The target is a DUF3343 domain-containing protein from Tissierellia, possibly a single domain of it.

Target sequence: MEFDCIITFDTMSYVLKFEKVLKQNNIKVQLKPVPREFSSSCGTCGAIYSEDLEKALSICKSEKIRYDEIFQLNK

Starting nanobody, numbered sequentially along the chain: EVQLVESGGGVVQPGGSLRLSCVASRIPFSSRRFAWYRQTPGNQRDWLATITAKGTTYYADSVKGRFTVSRDNAKNTVYLQMNSLRPEDTALYYCRDRNNNYWGQGTLVTVSS

Predicted structure:
Amino acid sequence: MEFDCIITFDTMSYVLKFEKVLKQNNIKVQLKPVPREFSSSCGTCGAIYSEDLEKALSICKSEKIRYDEIFQLNK
Amino acid sequence: EVQLVESGGGVVQPGGSLRLSCVASRIPFSSRRFAWYRQTPGNQRDWLATITAKGTTYYADSVKGRFTVSRDNAKNTVYLQMNSLRPEDTALYYCRDRNNNYWGQGTLVTVSS
Repeated sequence: MEFDCIITFDTMSYVLKFEKVLKQNNIKVQLKPVPREFSSSCGTCGAIYSEDLEKALSICKSEKIRYDEIFQLNK
Repeated sequence: EVQLVESGGGVVQPGGSLRLSCVASRIPFSSRRFAWYRQTPGNQRDWLATITAKGTTYYADSVKGRFTVSRDNAKNTVYLQMNSLRPEDTALYYCRDRNNNYWGQGTLVTVSS
């Protein structure tokens, strides 16, 4: 049960809202330190399963949550 | 000062191809992660593709299979090869140094029938 998709954000407030709304929609999510190789202005990222990515991004659009980069790690 | 200069934009027909360039100066280029974004009027910038220092690439689903990001460390240049262009790809395209928050000025791509 390992998350294989990392989404980064420009601010801590966006990553916190991301976690909140995904949990409200029963999508498993974990906040983690951004891996060193993907460092960004926000040091915390959201980790999810890749199969949930499309739904997670749709929620981000509807909730006006600005995400940055998306790293699918199982490729 | 760090500078990122995008070029290669222009007008192209649907189905066409363009290669964008982003030349970086005054940074340790070979150790940096770069990303491409685009912006349409009235919208925020959308992430498209990233290339890491080791050359690993990541793509947004909207461009996967059509766009290819690459880098040439000898020329301090990042490329975005855009194939099978569509009218919705019309935008101002930016490159960004992801280890820091440096942006280029953008290069305009217009895809019109």

Every structure and effect described here comes from prediction, and none from a binding measurement.

The first mutant, Y58I in the nanobody's CDR2, is predicted to weaken binding. Y58 rests against the target's F38 and F71, and with isoleucine there the calculation cannot place the nanobody reliably. Isoleucine is hydrophobic too, but a short, branched side chain probably cannot cover two phenylalanines as a flat ring does.

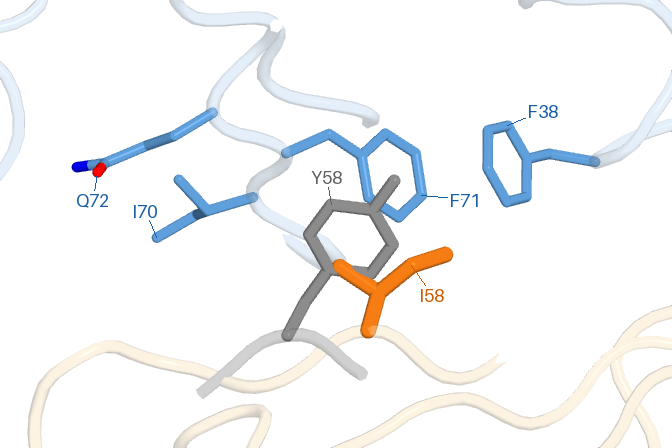
Y58I near target F38, I70, F71 and Q72, with the old side chain in gray, the new one in orange and the target's residues in blue. Throughout, dashed lines are the polar contacts of just the one model drawn; the description keeps to bonds found in a majority of the models.

R98Y, in CDR3, is strongly disfavored by the calculation. R98 forms salt bridges with the target's D68 and E69 and lies along the E69 side chain. The mutant has no dependable binding mode, plausibly because tyrosine brings bulk but no positive charge to this acidic stretch of strand.

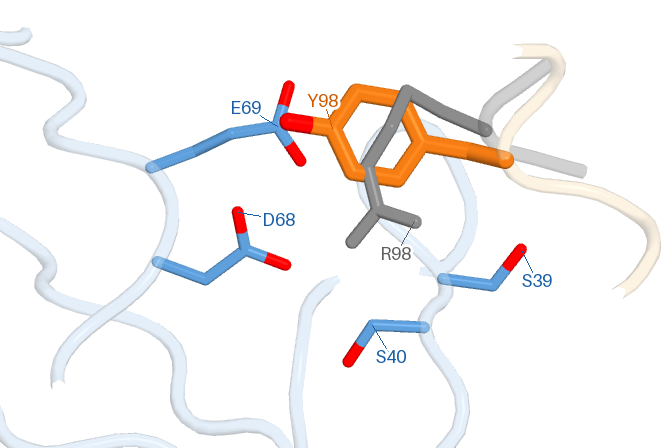
R98Y laid onto the earlier design's pose, with target S39, S40, D68 and E69.

A35R, in CDR1, is predicted to be highly deleterious. The alanine only grazes target E69, and with arginine the docking becomes uncertain. The charge looks suitable, but the nanobody's R33 and R98 already pair with E69, so another long, positive side chain may be crowded or repelled.

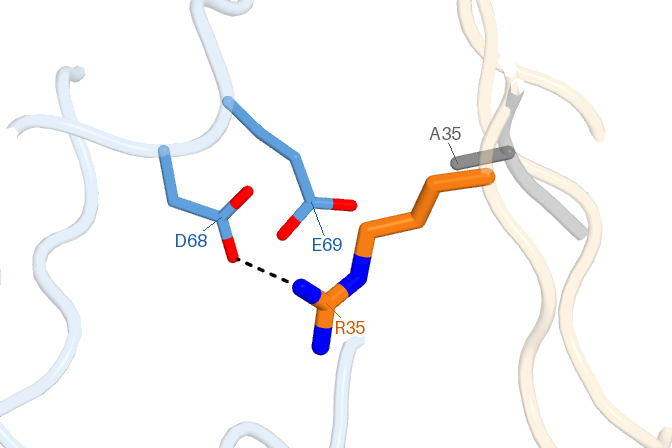
A35R beside target D68 and E69.

The CDR3 swap R96W is predicted to weaken binding sharply. R96 bridges the target's D10 and D68, and the tryptophan mutant yields no trustworthy complex. A large, neutral ring is presumably a poor substitute for a guanidinium group between two carboxylates.

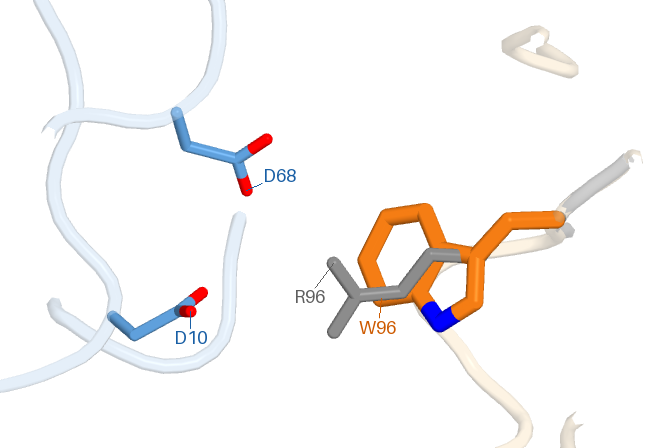
R96W laid onto the earlier design's pose, with target D10 and D68.

Back in CDR2, the calculation strongly disfavors Y58R. The tyrosine's contact with target F38 and F71 gives way to an unresolved interface. Arginine can stack on aromatic rings, but here a flexible, charged side chain seems to suit the nonpolar surface badly.

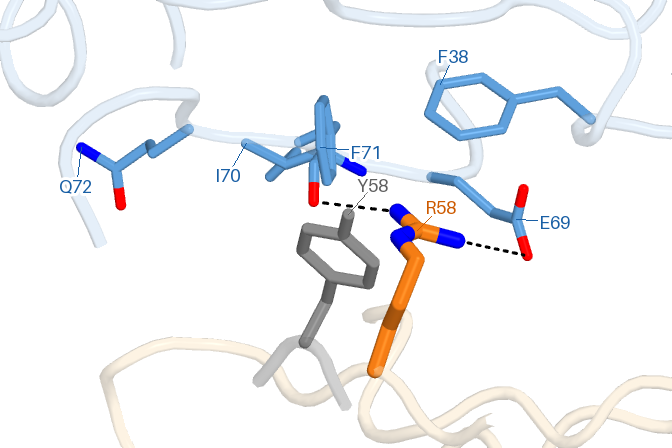
Y58R with target F38, E69, I70, F71 and Q72.

Y58E is also predicted to be very deleterious. The ring that meets target F38 and F71 is again removed, and the nanobody finds no settled position. Since both charges fare worse than isoleucine, the cost probably comes from putting any charge against this hydrophobic patch, on top of losing the ring.

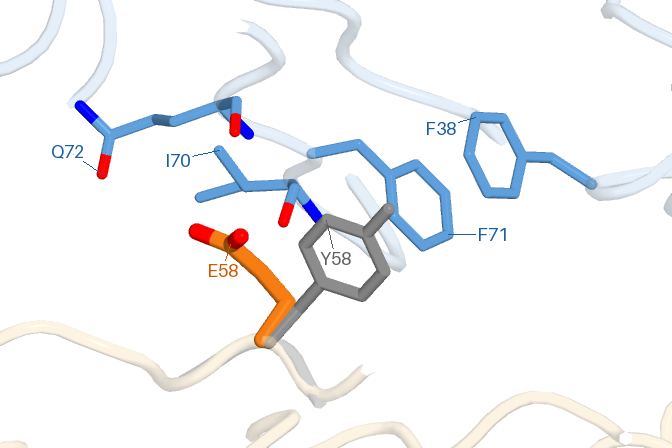
Y58E laid onto the earlier design's pose, with target F38, I70, F71 and Q72.

A35N is predicted to strengthen binding greatly, and it replaces the starting design as the current lead. Where alanine hardly reached target E69, asparagine sits against it and donates a hydrogen bond. Elsewhere, the nanobody's T52 meets target F38 and its R98 hydrogen-bonds to the backbone of target F9, while its T50 loses contact with E69. Taken with A35R, this suggests room for a compact, neutral donor but not for a long cation.

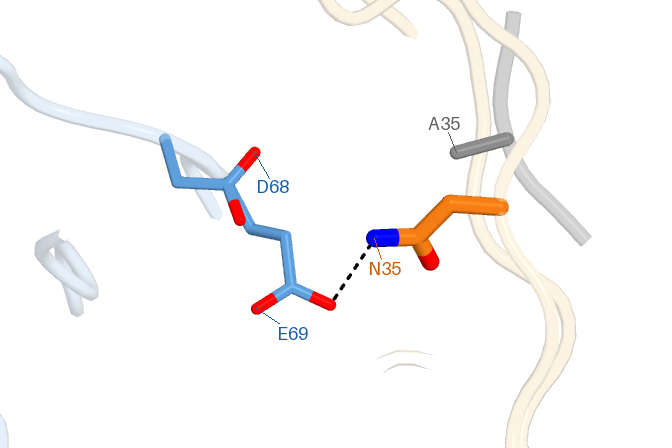
A35N beside target D68 and E69.

Y58F, made on that lead, is favored by the calculation and is carried forward with A35N. The tyrosine by now touches target L73 as well as F38 and F71, and phenylalanine keeps all of these. Further away, the nanobody's S31 gains hydrogen bonds to target S40 through its backbone and side chain. The unchanged local contacts do not explain the gain, but the swaps at 58 together suggest that the ring matters and the hydroxyl is dispensable.

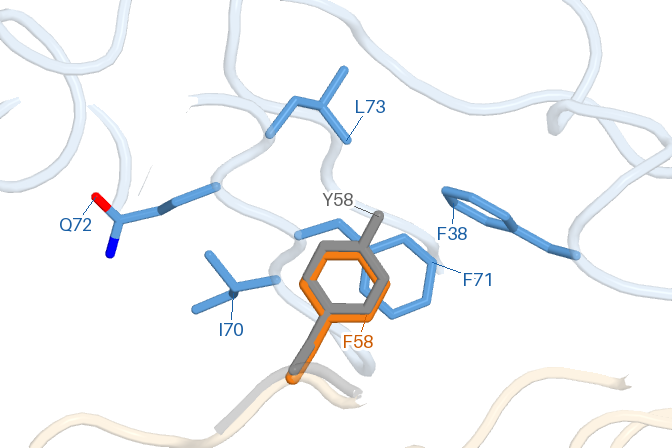
Y58F with target F38, I70, F71, Q72 and L73.

T50H, in CDR2, is predicted to weaken binding severely. In the current lead T50 is tucked against target F71, and with histidine the complex is poorly defined. The imidazole may simply be too large for the space the threonine fills.

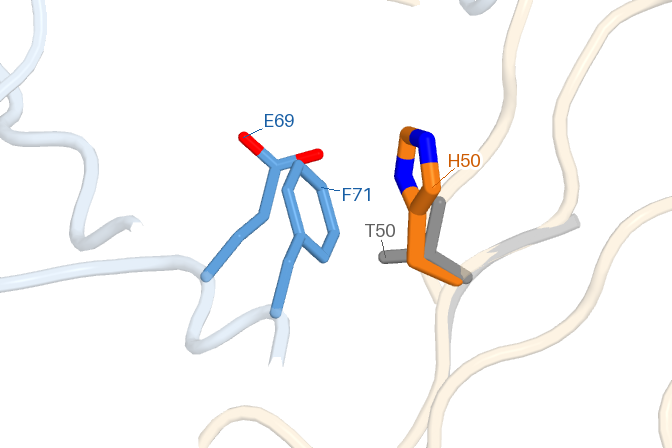
T50H laid onto the earlier design's pose, with target E69 and F71.

The calculation comes down heavily against R98G. Glycine removes the salt bridges and close packing with target D68 and E69, along with the hydrogen bond to the target's F9 backbone, and no reliable arrangement remains. It may also loosen CDR3. With a large neutral residue and the smallest one both disfavored, the arginine's charge and reach are the likely requirement.

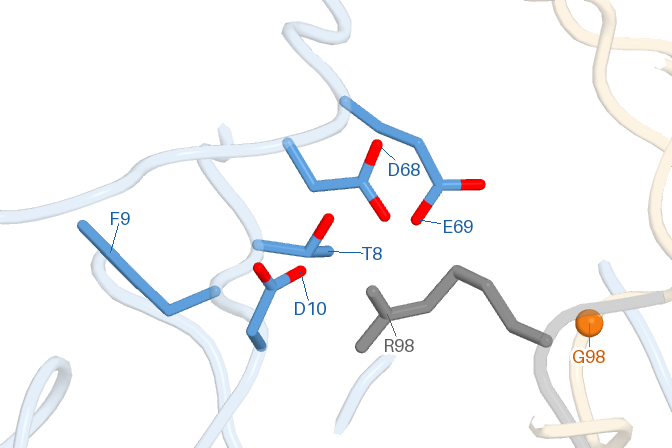
R98G laid onto the earlier design's pose, with target T8, F9, D10, D68 and E69.

The double mutant T52S with N99L, in CDR2 and CDR3, is predicted to be strongly deleterious. In the current lead T52 leans on target F38 and N99 hydrogen-bonds to target S41, whereas the mutant cannot be positioned with any certainty. Serine gives up a methyl group and leucine gives up a polar amide, so either swap could be responsible.

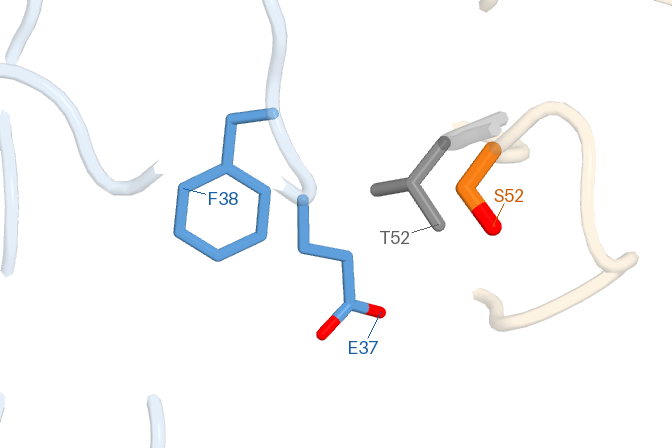
The T52S swap of the double mutant, with target E37 and F38.

S31Q, in CDR1, is predicted to be neutral, so the current lead keeps its serine. Glutamine retains the backbone-to-backbone hydrogen bond with target S40 but loses the serine's other hydrogen bonding to that residue. The main chain thus appears to matter more here than the side chain.

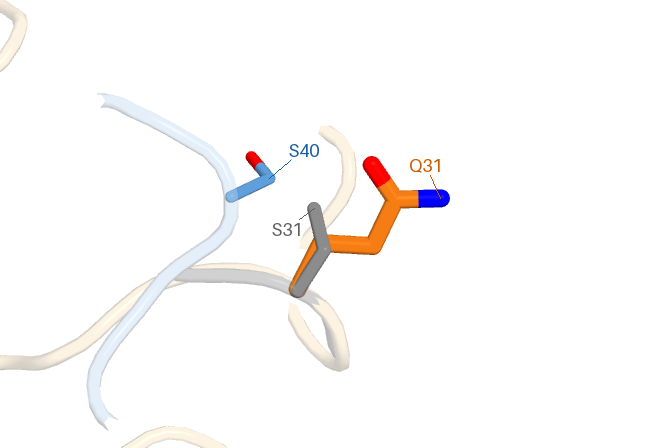
S31Q next to target S40.

K54R, in CDR2, makes essentially no difference to the calculation and is not kept. Lysine and arginine both lie against target E37, and neither forms a salt bridge with it. One long, basic side chain seems to serve as well as the other.

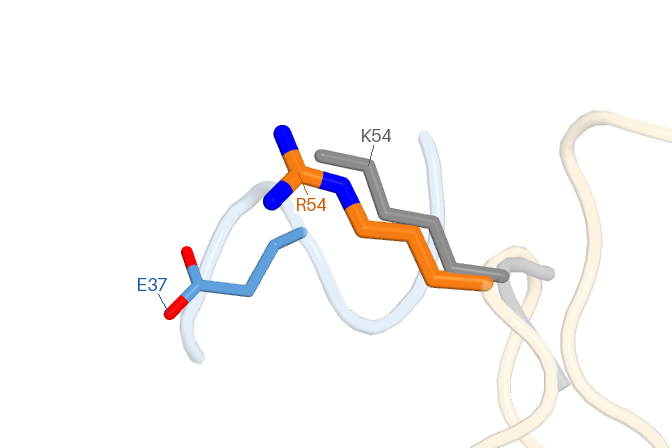
K54R next to target E37.

Combining A53I and F58I in CDR2 is predicted to weaken binding drastically. A53 makes a backbone-to-backbone hydrogen bond with target F38, and F58 covers target F38, F71 and L73. The mutant's placement is unreliable. Losing the ring is a likely contributor, given the earlier Y58I, but a branched residue at 53 could also disturb the backbone pairing, and the two effects cannot be separated.

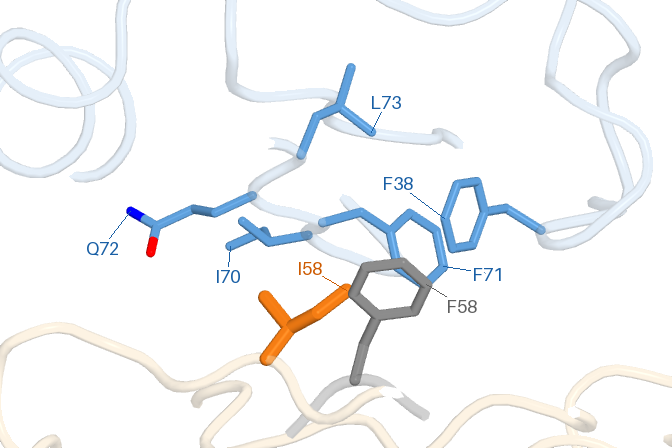
The F58I swap of the double mutant, with target F38, I70, F71, Q72 and L73.

R32H in CDR1 together with T52V in CDR2 is predicted to be beneficial, and both swaps join the current lead. Histidine, like the arginine, only brushes target S39 and S40, and valine, like the threonine, rests on target F38. The contacts change elsewhere: the nanobody's T50 regains its hydrogen bond to target E69 and its R96 regains salt bridges with target D10 and D68, while its R33 slips off target F38. A methyl in place of a hydroxyl could suit the neighboring phenylalanine, but neither swap is tested alone, so the credit belongs to the pair.

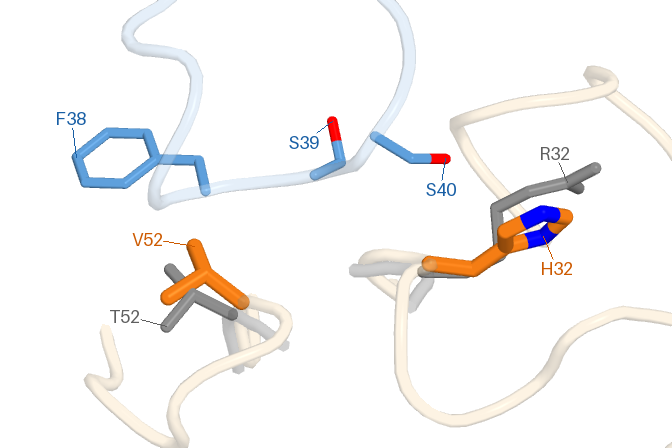
T52V and R32H with target F38, S39 and S40.

R96Q is strongly disfavored by the calculation. The arginine's salt bridges to target D10 and D68 disappear, and glutamine makes no lasting contact with the target. The nanobody's R98 also loses the salt bridge it makes to D10 in the current lead. A polar but shorter, uncharged side chain apparently cannot hold this network together.

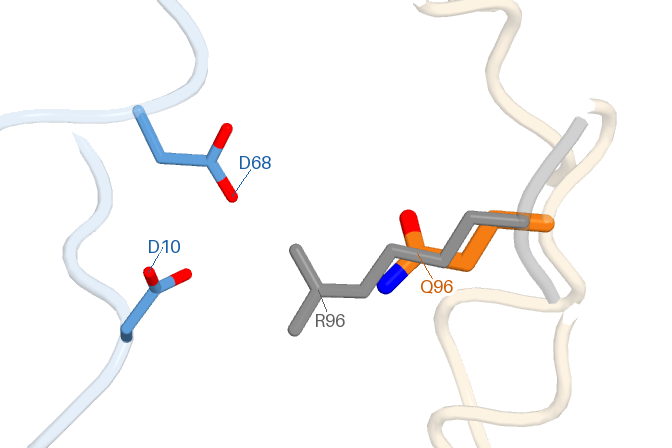
R96Q with target D10 and D68.

R96L is likewise predicted to weaken binding substantially. Leucine makes no consistent contact in place of the salt bridges to target D10 and D68, and the nanobody's R98 again lets go of D10. Aromatic, polar and aliphatic replacements are all disfavored at 96, which points to the positive charge they all lack.

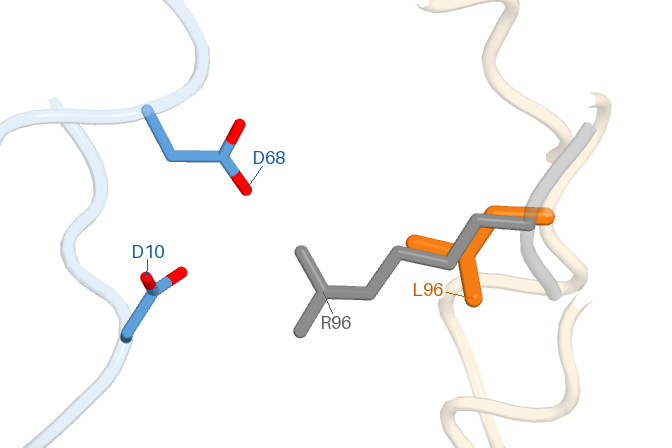
R96L with target D10 and D68.

The best design overall carries R32H, A35N, T52V and Y58F. It is predicted to bind much more strongly than the starting nanobody, and its interface is modelled with confidence.

Final sequence: EVQLVESGGGVVQPGGSLRLSCVASRIPFSSHRFNWYRQTPGNQRDWLATIVAKGTTFYADSVKGRFTVSRDNAKNTVYLQMNSLRPEDTALYYCRDRNNNYWGQGTLVTVSS

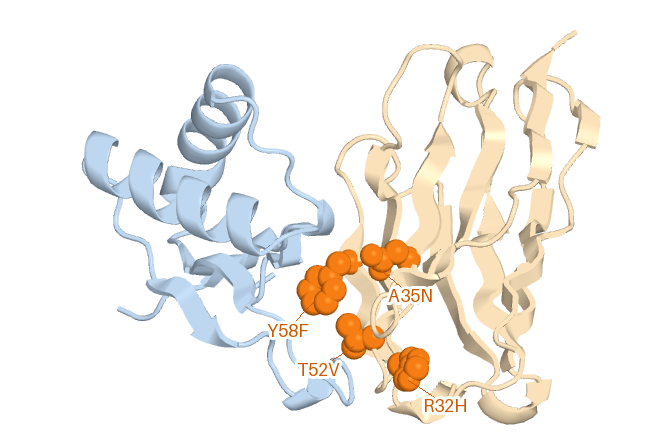
The whole final complex, with the target in pale blue, the nanobody in pale orange and the side chains that differ from the start as orange spheres.

The predictions favor a binder that meets the target's acidic D10, D68 and E69 with well-placed positive charge and hydrogen bonds. That means arginines at nanobody positions 96 and 98, and a compact amide at 35 directed at E69, which the nanobody's R33 and T50 also engage. The framework adds Y37 on target D68, W47 along target D68 to I70, and Q44 and the R45 backbone on target R66, though none of these is varied here.

Against the target's hydrophobic F38, F71 and L73, the calculation favors an aromatic ring at 58, preferably phenylalanine, and a small residue at 50. Valine fits at 52, although it is favored only in company with H32. Along target E37 to S40, the nanobody's 31 and 53 make backbone hydrogen bonds and its N99 adds polar contacts, while glutamine at 31 and arginine at 54 are tolerated. The changes to avoid, by these predictions, are removing the charge at 96 or 98, replacing the ring at 58 with an aliphatic or especially a charged side chain, and putting bulky residues at 35 or 50.